Mutating an antibody Fv against a tRNA-specific adenosine deaminase

The surface covered by this Fv was mostly helical: the N-terminal and C-terminal helices of a Hyphomicrobiales tRNA-specific adenosine deaminase, plus a neighboring patch bearing two tyrosines. None of these antibodies was made or assayed, so all structures and binding effects are predictions.

Target: MELAMEEAIKAQGAGEVPIGALVVHKDGEVISRAYNLTKTTYDPSAHAEINALRIATSKIENNILKDYDLYVTLEPCLMCTVAITNARIRRLYFGAYANQQNEFTSSESARYLSSQECNHRPDIYGGILEIQNRELIKSFFQSKREG

Starting Fv: VH: EVQLVQSGPELKKPGASVKVSCKASGYTFTLFPINWVRQAPGQGLEWMGWIIIILDKPTYADDFKGRFVFSLDTSVSTAYLQISSLKAEDTAVYYCERRNWDSNWGQGTLVTVSS VL: DIQVTQSPSSLSASVGDRVTITCITSTDTLGVLNWYQQKPGKVPKLLISGARNLQPGVPSRFSGSGSGTDFTLTISSLQPEDVATYYCLQFFELPFTFGQGTKVEIK

In silico complex, binder last:
């Protein structure tokens, strides 16, 4: 998780929502590192998770990441959750929860993962360095206007 | 308002050490890294590295690995740059910087190393 | 490491001239590049973030453009107060790197 936070801080420096992600082989090798670039690239899908998945699949020349875990500093949105399942990610680790209730089970992502549309479900672990990750996200919204 | 206030100018002999301070105010110190930037007289800006305060983790550019050490005292919202075994080539203005959607610079600290 | 090559190293222009400064990076930086102004005897000041976003309070005669590896800072009508050294910084990947700087003078 600390390496994902380093990526989030790169996003912060770029004026992006400070979200970072890693794809890590089950043996511990970090295959990709990425951060949020939606404003910088004019691409609303350029989330940290999506960027990390793209780099990882390109490196191994395979669209399937079944032996890989994804770390992300913020609970993934529905778009990223679907992408994570499409890539067959083994385990999802996330930092801050998307809501103040700190519960993943009531999210749109959780509903998708329980649905018949979902054909792959990673093991999911949330709340890792949650306070630090949440404070980093809040710092972005406390920053004044982007120019 | 965000402010970075650096310690005053230093005059040192070769072989000595110096410790430059950068005191931050007007924001939550732990949430933003501090960058260190060097500018030798008449020369351009050089990124020396940064310290991620939340992780207490410095990263140095290659030319600054060794004699240059970044450190923190979070109780007083202060970052430090220590330079050991000073050389004449270390004569420069040293800046601290906090970067976000904006960029806040300290006023700079002139370190002069003369034999 | 990402190399950043800035050109020209210096230029001299008349008041009202269009001035163009270029940064070329060795690798695609996805637009994660800033432009700074440093007036003589002053601390650096951020002018343009993310290649093209003009900072509050910066005159509209300044603009940034470019993508991939080629980035341009333009001053549409040079003014006497624009005498400074201009730097680009890539901060897409560590270590971050400044361009060498471009000194702008009035003649």
């Amino acid at each position: 998780m600390e390496l994902a936070m380093e990526e989030a801080i790169k996003a912060q420096g770029a004026g992006e929502v400070p979200i970072g992600a890693l794809v890590v082989h089950k043996d511990g090798e970090v295959i990709s590192r990425a951060y949020n670039l939606t404003k910088t690239t004019y691409d609303p899908s350029a989330h940290a998770e999506i960027n990390a998945l793209r780099i990882a699949t390109s490196k191994i020349e395979n669209n399937i990441l079944k032996d890989y875990d994804l770390y992300v500093t913020l609970e993934p949105c529905l778009m990223c959750t679907v992408a994570i399942t499409n890539a067959r990610i083994r385990r999802l680790y996330f930092g801050a929860y998307a809501n103040q209730q700190n519960e993943f089970t009531s999210s749109e992502s959780a509903r998708y993962l329980s649905s018949q549309e979902c054909n792959h479900r990673p093991d999911i672990y949330g709340g890792i360095l949650e306070i630090q990750n949440r404070e980093l996200i809040k710092s972005f919204f406390q920053s004044k206007r982007e120019g | 308002e965000v402010q970075l206030v650096q310690s005053g100018p230093e005059l040192k002999k070769p072989g000595a050490s110096v410790k430059v301070s950068c005191k931050a105010s007007g924001y939550t110190f732990t949430l933003f890294p501090i960058n260190w930037v060097r500018q030798a007289p008449g020369q351009g800006l050089e990124w020396m590295g940064w310290i991620i305060i939340i992780l207490d983790k410095p990263t140095y550019a290659d030319d600054f690995k060794g004699r240059f050490v970044f450190s923190l005292d979070t109780s007083v919202s202060t970052a430090y740059l220590q330079i050991s075994s000073l050389k004449a080539e270390d004569t420069a203005v040293y800046y601290c910087e906090r970067r976000n959607w904006d960029s806040n610079w300290g006023q700079g600290t002139l370190v002069t190393v003369s034999s | 490491d990402i190399q950043v090559t800035q050109s020209p190293s210096s230029l001299s222009a008349s008041v009202g001239d269009r001035v163009t400064i270029t940064c070329i990076t060795s690798t695609d930086t996805l637009g994660v590049l800033n432009w700074y102004q440093q007036k003589p005897g002053k601390v650096p000041k951020l002018l343009i973030s993310g290649a093209r976003n003009l900072q509050p309070g910066v005159p509209s005669r300044f603009s940034g453009s470019g993508s991939g590896t080629d980035f341009t800072l333009t001053i549409s009508s040079l003014q006497p107060e624009d005498v400074a050294t201009y730097y680009c910084l890539q901060f897409f990947e560590l270590p971050f790197t400044f361009g060498q700087g471009t000194k702008v003078e009035i003649k």

Numbering runs sequentially along each chain. H: and L: mark the antibody's heavy and light chains, and unprefixed residues are the target's. Each mutant was built on and compared with the current lead, initially the starting Fv.

1. With H:p.Lys57Asn and H:p.Asn100His, predicted binding dropped sharply. H:Lys57 had formed a salt bridge with Glu6, and H:Asn100 a hydrogen bond with Ser143. The mutant could not be placed reliably on the target. Losing the charge pair may have hurt, but neither mutation was tried alone.

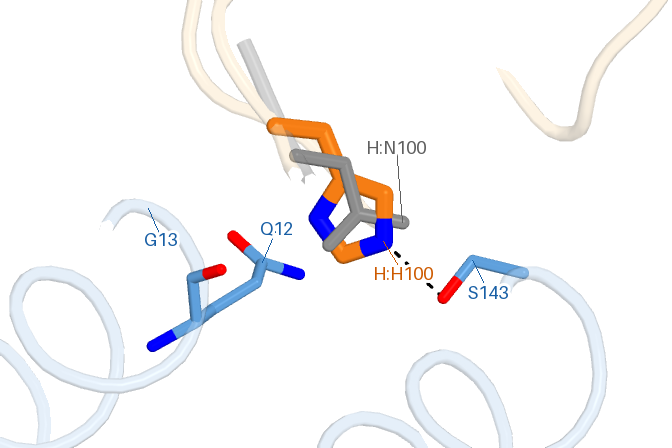
H:p.Asn100His near Gln12, Gly13 and Ser143, with the old side chain gray, the new one orange and target residues blue. The close-ups each come from a single predicted structure, whose polar contacts are dashed; the discussion ignores those that don't recur across predictions.

2. The computed effect of H:p.Phe32Tyr with H:p.Asn100Ala was unfavorable. H:Phe32 had rested against Gln12 and Ser139. Tyrosine added a hydroxyl to accommodate, while alanine removed the amide available to Ser143, but no dependable structure emerged to show which mattered.

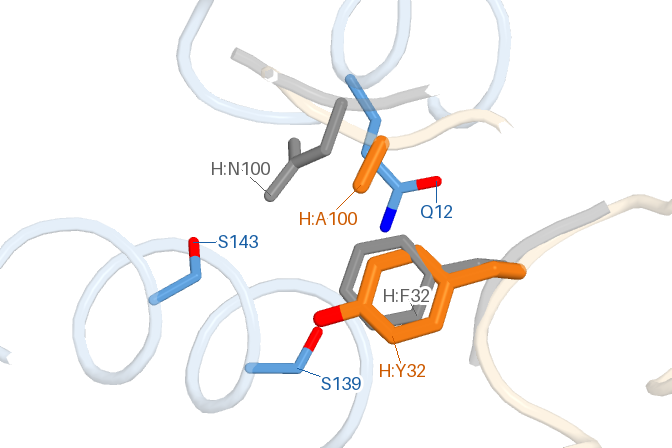
H:p.Phe32Tyr and H:p.Asn100Ala with Gln12, Ser139 and Ser143.

3. The mutant carrying H:p.Pro33Met and H:p.Ile52Tyr was predicted to fall far short of the current lead. Both original residues had pressed against Ile9, and H:Ile52 also against Glu6. Two larger side chains might have crowded this helix, although the binding mode was uncertain.

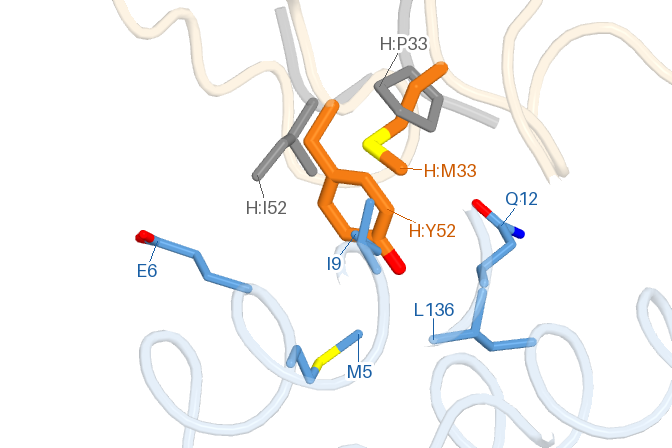
H:p.Pro33Met and H:p.Ile52Tyr, overlaid on the earlier pose, near Glu6, Ile9 and Gln12.

4. Given H:p.Asn100Leu and L:p.Gly31Phe, modelled binding fell steeply. Leucine's side chain could not hydrogen-bond to Ser143, and phenylalanine put a ring where L:Gly31 had only grazed Thr40. The resulting complex was too uncertain to assign new contacts.

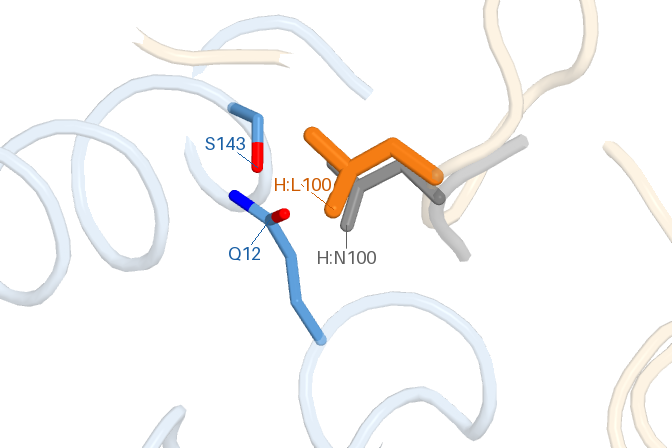
H:p.Asn100Leu beside Gln12 and Ser143.

5. The prediction for H:p.Phe32Leu with L:p.Leu30Phe was strongly unfavorable. The pair removed the ring lying against Gln12 and Ser139 and added one where L:Leu30 had brushed Leu37, Thr40 and Thr41. Both sites stayed hydrophobic, suggesting a problem of shape, but there was no trustworthy pose to check.

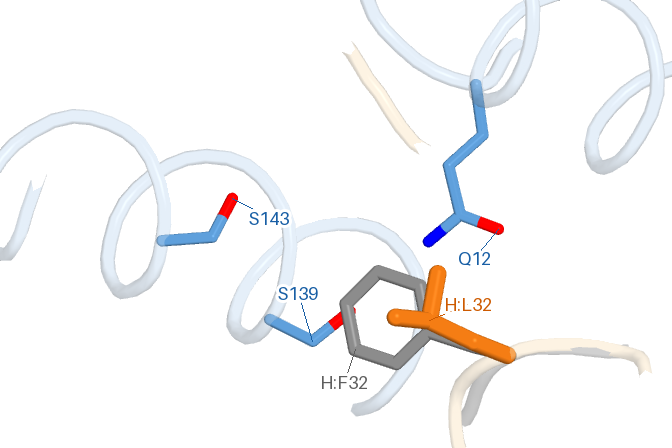
H:p.Phe32Leu with Gln12, Ser139 and Ser143.

6. The mutant with H:p.Ile54Met and H:p.Trp101Gly was predicted to outbind the current lead, and replaced it. H:Ile54 had leaned on Gln132, whereas methionine lightly touched Met5, Gln132 and Leu136. H:Gly101 gave up tryptophan's contacts with Ser143 and Lys144 but made a backbone-to-backbone hydrogen bond with Gly13, and L:Leu30 settled against Leu37. Shedding the indole plausibly let CDR-H3 approach more closely, though the credit belongs to the pair.

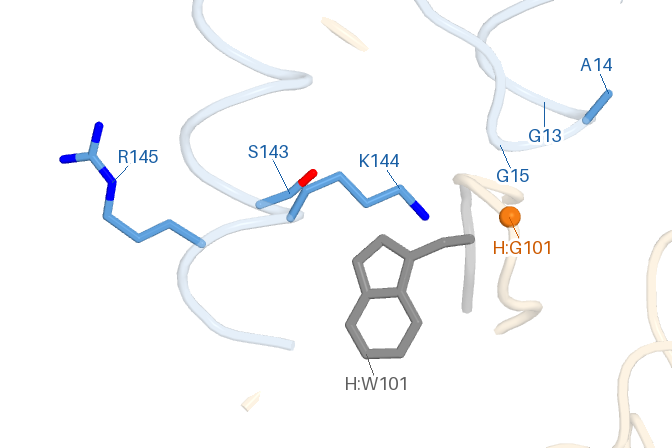
H:p.Trp101Gly near Gly13, Ser143 and Lys144.

7. With H:p.Leu31Asn and H:p.Gly101Leu, expected binding dropped sharply. H:Asn31 kept the backbone hydrogen bond to Gln12 and the contact with Ser139, but lost Glu135. H:Leu101 lay against Gly15 and Lys144 without the Gly13 bond. H:Met54 gained firmer contact with Gln132 and Leu136, apparently too little to compensate.

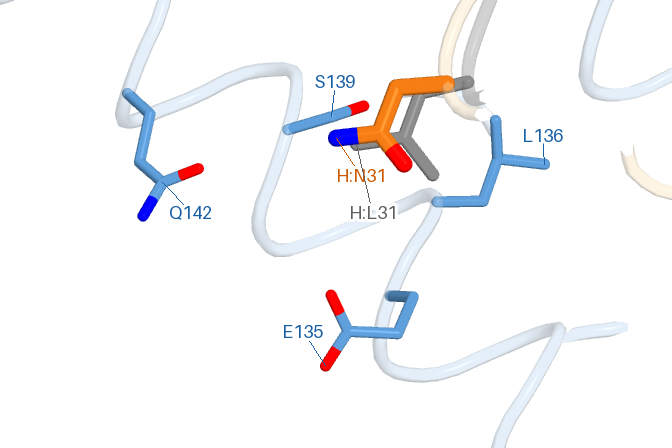
H:p.Leu31Asn with Glu135, Leu136, Ser139 and Gln142.

8. The modelled effect of H:p.Gly101Arg with L:p.Phe91Glu was highly unfavorable. H:Gly101 had bonded to Gly13, while L:Phe91 had covered Gly13 and Ala14. No credible placement was found, perhaps because these small, neutral target residues offered the new charges no partner.

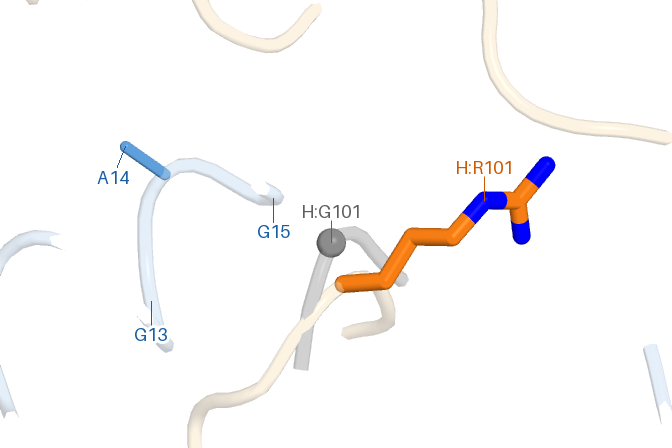
H:p.Gly101Arg beside Gly13, Ala14 and Gly15.

9. The Fv bearing H:p.Ile52Lys and H:p.Leu55Tyr was computed to underperform the current lead by a wide margin. H:Ile52 had contacted Glu6 and Ile9, and H:Leu55 had contacted Glu2 and Met5. Despite its glutamates, this face may prefer aliphatic side chains to an extra charge or ring, but the mutant's contacts remained unresolved.

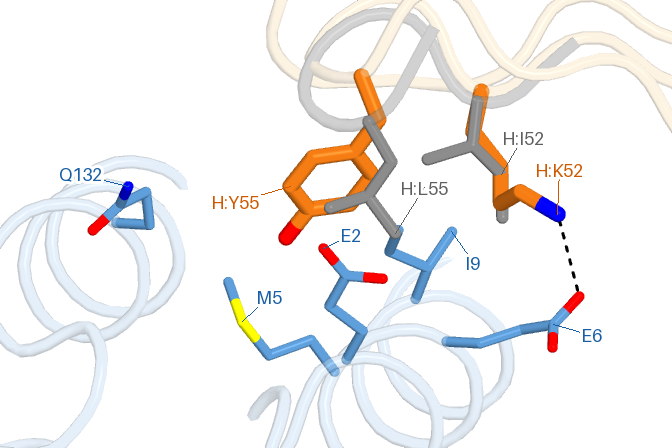
H:p.Ile52Lys and H:p.Leu55Tyr near Glu2, Met5, Glu6 and Ile9.

10. After H:p.Phe32Ser and H:p.Gly101Asp, predicted binding fell steeply. Serine removed the ring against Gln12, and aspartate brought a charge, costly to bury, to the position that had met Gly13's backbone. Either could have contributed, and the Fv took up no well-defined position.

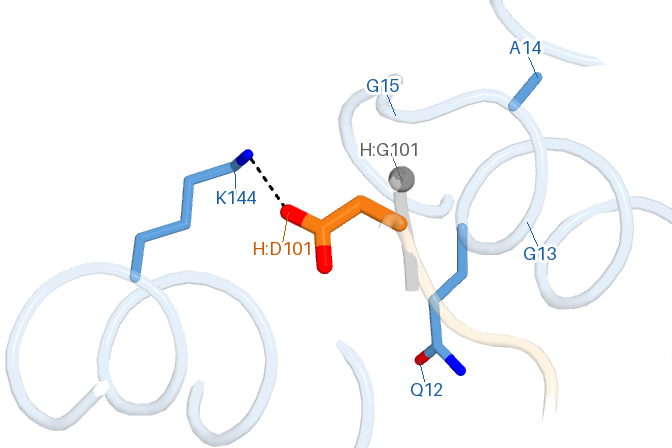
H:p.Gly101Asp with Gln12, Gly13, Gly15 and Lys144.

11. The computed effect of H:p.Met54Ser with H:p.Leu55Asn was unfavorable. Neither polar replacement held a steady contact, so leucine's packing against Glu2 and Met5 disappeared along with methionine's lighter touches. H:Leu31 also lost Glu135. This suggested that the tip of CDR-H2 benefited from hydrophobic reach.

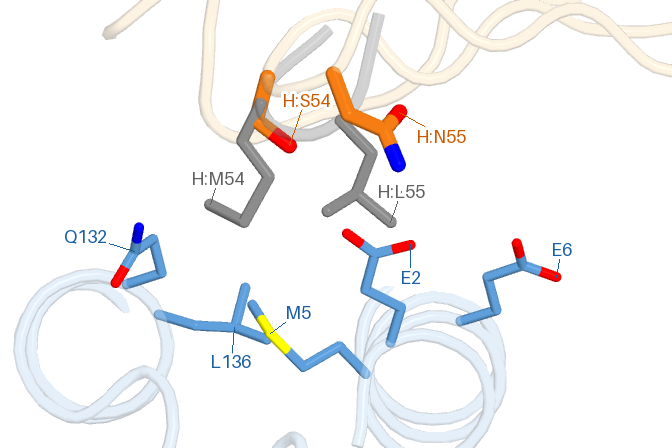
H:p.Met54Ser and H:p.Leu55Asn near Glu2, Met5, Gln132 and Leu136.

12. The mutant with H:p.Asp102Lys and L:p.Glu93Asp was predicted to outbind the current lead, and both mutations were kept. Neither original residue had engaged the target consistently. H:Lys102 hydrogen-bonded to Glu146's backbone and lay against Gly147, while L:Asp93 formed a salt bridge with Lys10. Together these seemingly outweighed the loss of the bond from H:Asn100 to Ser143.

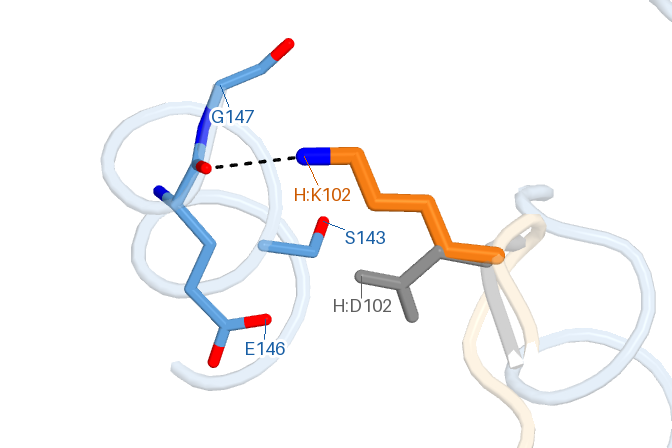
H:p.Asp102Lys with Ser143, Glu146 and Gly147.

13. Given H:p.Gly101Gln and L:p.Asp93Glu, modelled binding dropped. Glutamine traded the Gly13 hydrogen bond for contact with Gly15, and H:Arg99 also lost Gly13, although L:Arg52 gained a bond to Thr40's backbone. The restored L:Glu93 made no bridge to Lys10, hinting that side-chain length mattered as well as charge.

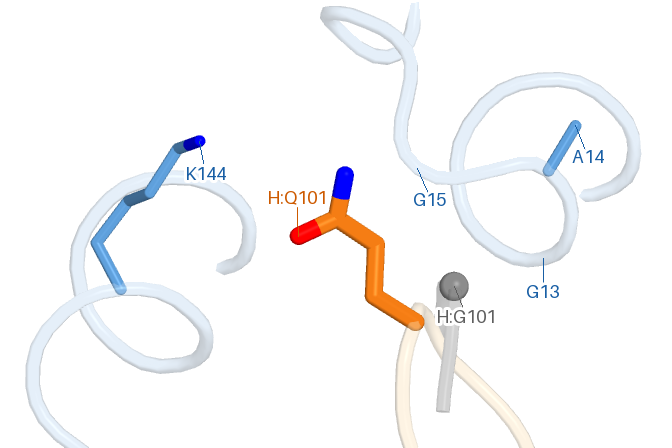
H:p.Gly101Gln near Gly13, Ala14, Gly15 and Lys144.

14. The prediction for H:p.Gly101Ala with L:p.Phe91Pro was unfavorable. Alanine only skimmed Gln12, Gly13 and Gly15, without the backbone bond. Proline lost phenylalanine's cover of Gly13 and Ala14 and just reached Tyr35. Both changes thinned the contacts at the same helix end, a likely source of the decline.

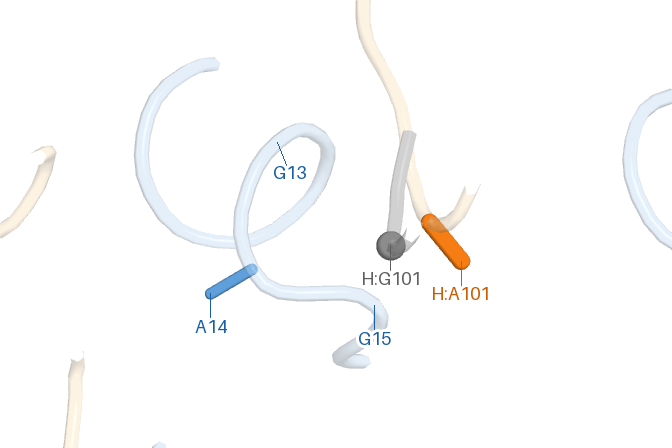
H:p.Gly101Ala beside Gly13, Ala14 and Gly15.

15. The single mutant H:p.Pro33Ala was expected to outbind the current lead, and took its place. Alanine touched Ile9 and Gln12 only lightly, where proline had sat against Ile9, but H:Trp50 gained contact with Lys10. The smaller, less constrained residue may have let its neighbors seat better.

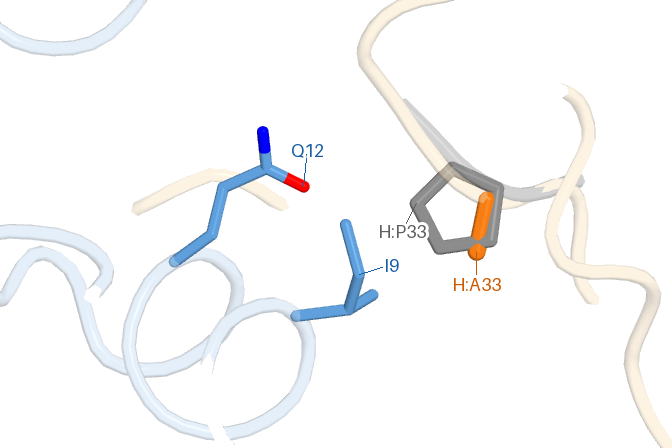
H:p.Pro33Ala with Ile9 and Gln12.

16. With H:p.Met54Ser alone, predicted binding dropped sharply. In the current lead, H:Met54 had nestled against Met5, a nonpolar contact that short, polar serine probably could not replace. No reliable complex was obtained. The contacts did not explain why the penalty exceeded that of mutant 11, which included this mutation on an earlier background.

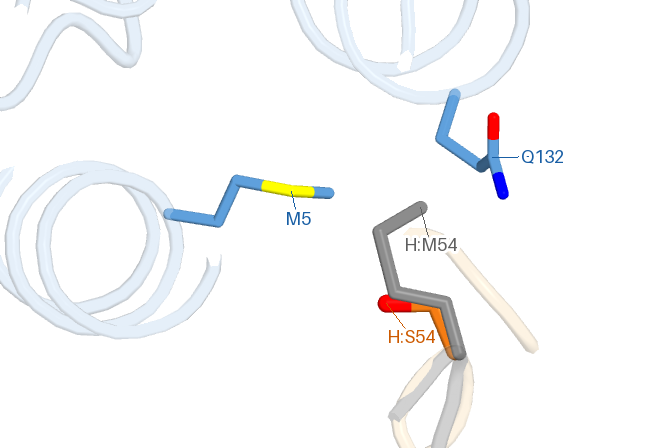
H:p.Met54Ser, overlaid on the earlier pose, with Met5 and Gln132.

17. The modelled effect of L:p.Phe91Leu with L:p.Phe92Ile was unfavorable. Both new residues hydrogen-bonded to Tyr35 through their backbones, and H:Gly101 gained a backbone bond with Gln12. However, the packing of L:Phe91 against Gly13 and Ala14, and of L:Phe92 against Tyr35, was gone. The added bonds apparently could not replace those broad aromatic surfaces.

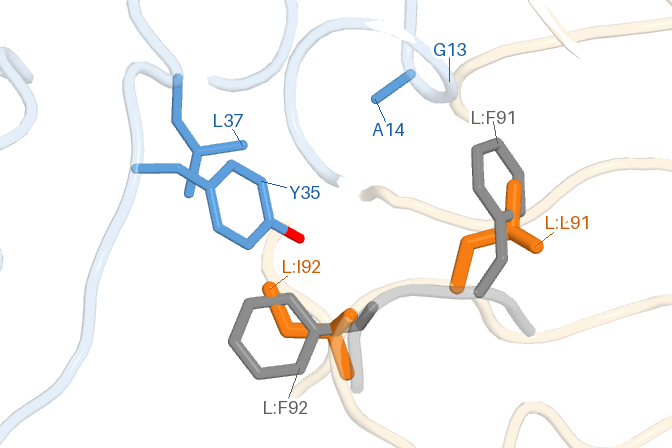
L:p.Phe91Leu and L:p.Phe92Ile near Gly13, Ala14, Tyr35 and Leu37.

The best design overall was mutant 15, predicted to bind far better than the starting Fv, with a confidently modelled interface. It carried H:p.Pro33Ala, H:p.Ile54Met, H:p.Trp101Gly, H:p.Asp102Lys and L:p.Glu93Asp.

Final Fv: VH: EVQLVQSGPELKKPGASVKVSCKASGYTFTLFAINWVRQAPGQGLEWMGWIIIMLDKPTYADDFKGRFVFSLDTSVSTAYLQISSLKAEDTAVYYCERRNGKSNWGQGTLVTVSS VL: DIQVTQSPSSLSASVGDRVTITCITSTDTLGVLNWYQQKPGKVPKLLISGARNLQPGVPSRFSGSGSGTDFTLTISSLQPEDVATYYCLQFFDLPFTFGQGTKVEIK

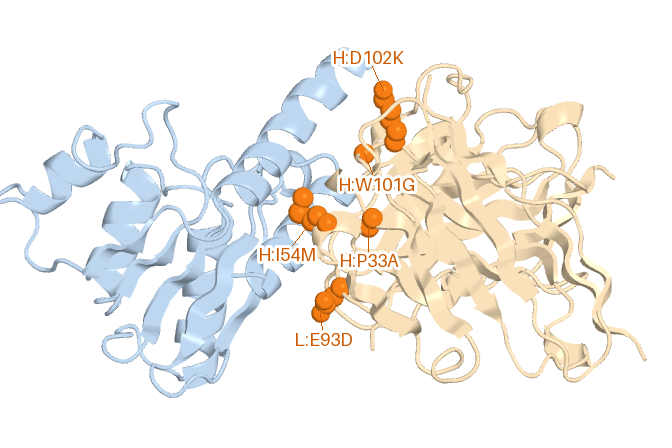
The final complex, with the target pale blue, the Fv pale orange and side chains differing from the start as orange spheres.

Against this target, the predictions favored hydrophobic cover along the N-terminal helix: H:Met54 and H:Leu55 on Met5, H:Trp50 and H:Ile52 on Ile9, and L:Leu94 on Lys10. Complementary charges flanked it, with H:Lys57 meeting Glu6 and the short acid L:Asp93 meeting Lys10. Small residues were preferred at H:Ala33 and at H:Gly101, whose backbone bonded to Gly13.

The favored design also kept aromatic rings, with H:Phe32 on Gln12, L:Phe91 over Gly13 and Ala14, and L:Phe92 on Tyr35. On the C-terminal helix, H:Leu31 covered Glu135 and Ser139 and H:Arg98 paired with Glu146. The contacts of H:Lys102 did not persist in the final model, leaving its role less certain.

The predictions argued most directly against shrinking H:Met54 to a small polar residue. With the caveat that the other evidence came from paired mutations, they also discouraged any side chain in place of H:Gly101, replacing the interface phenylalanines, and adding bulk or charge opposite Ile9.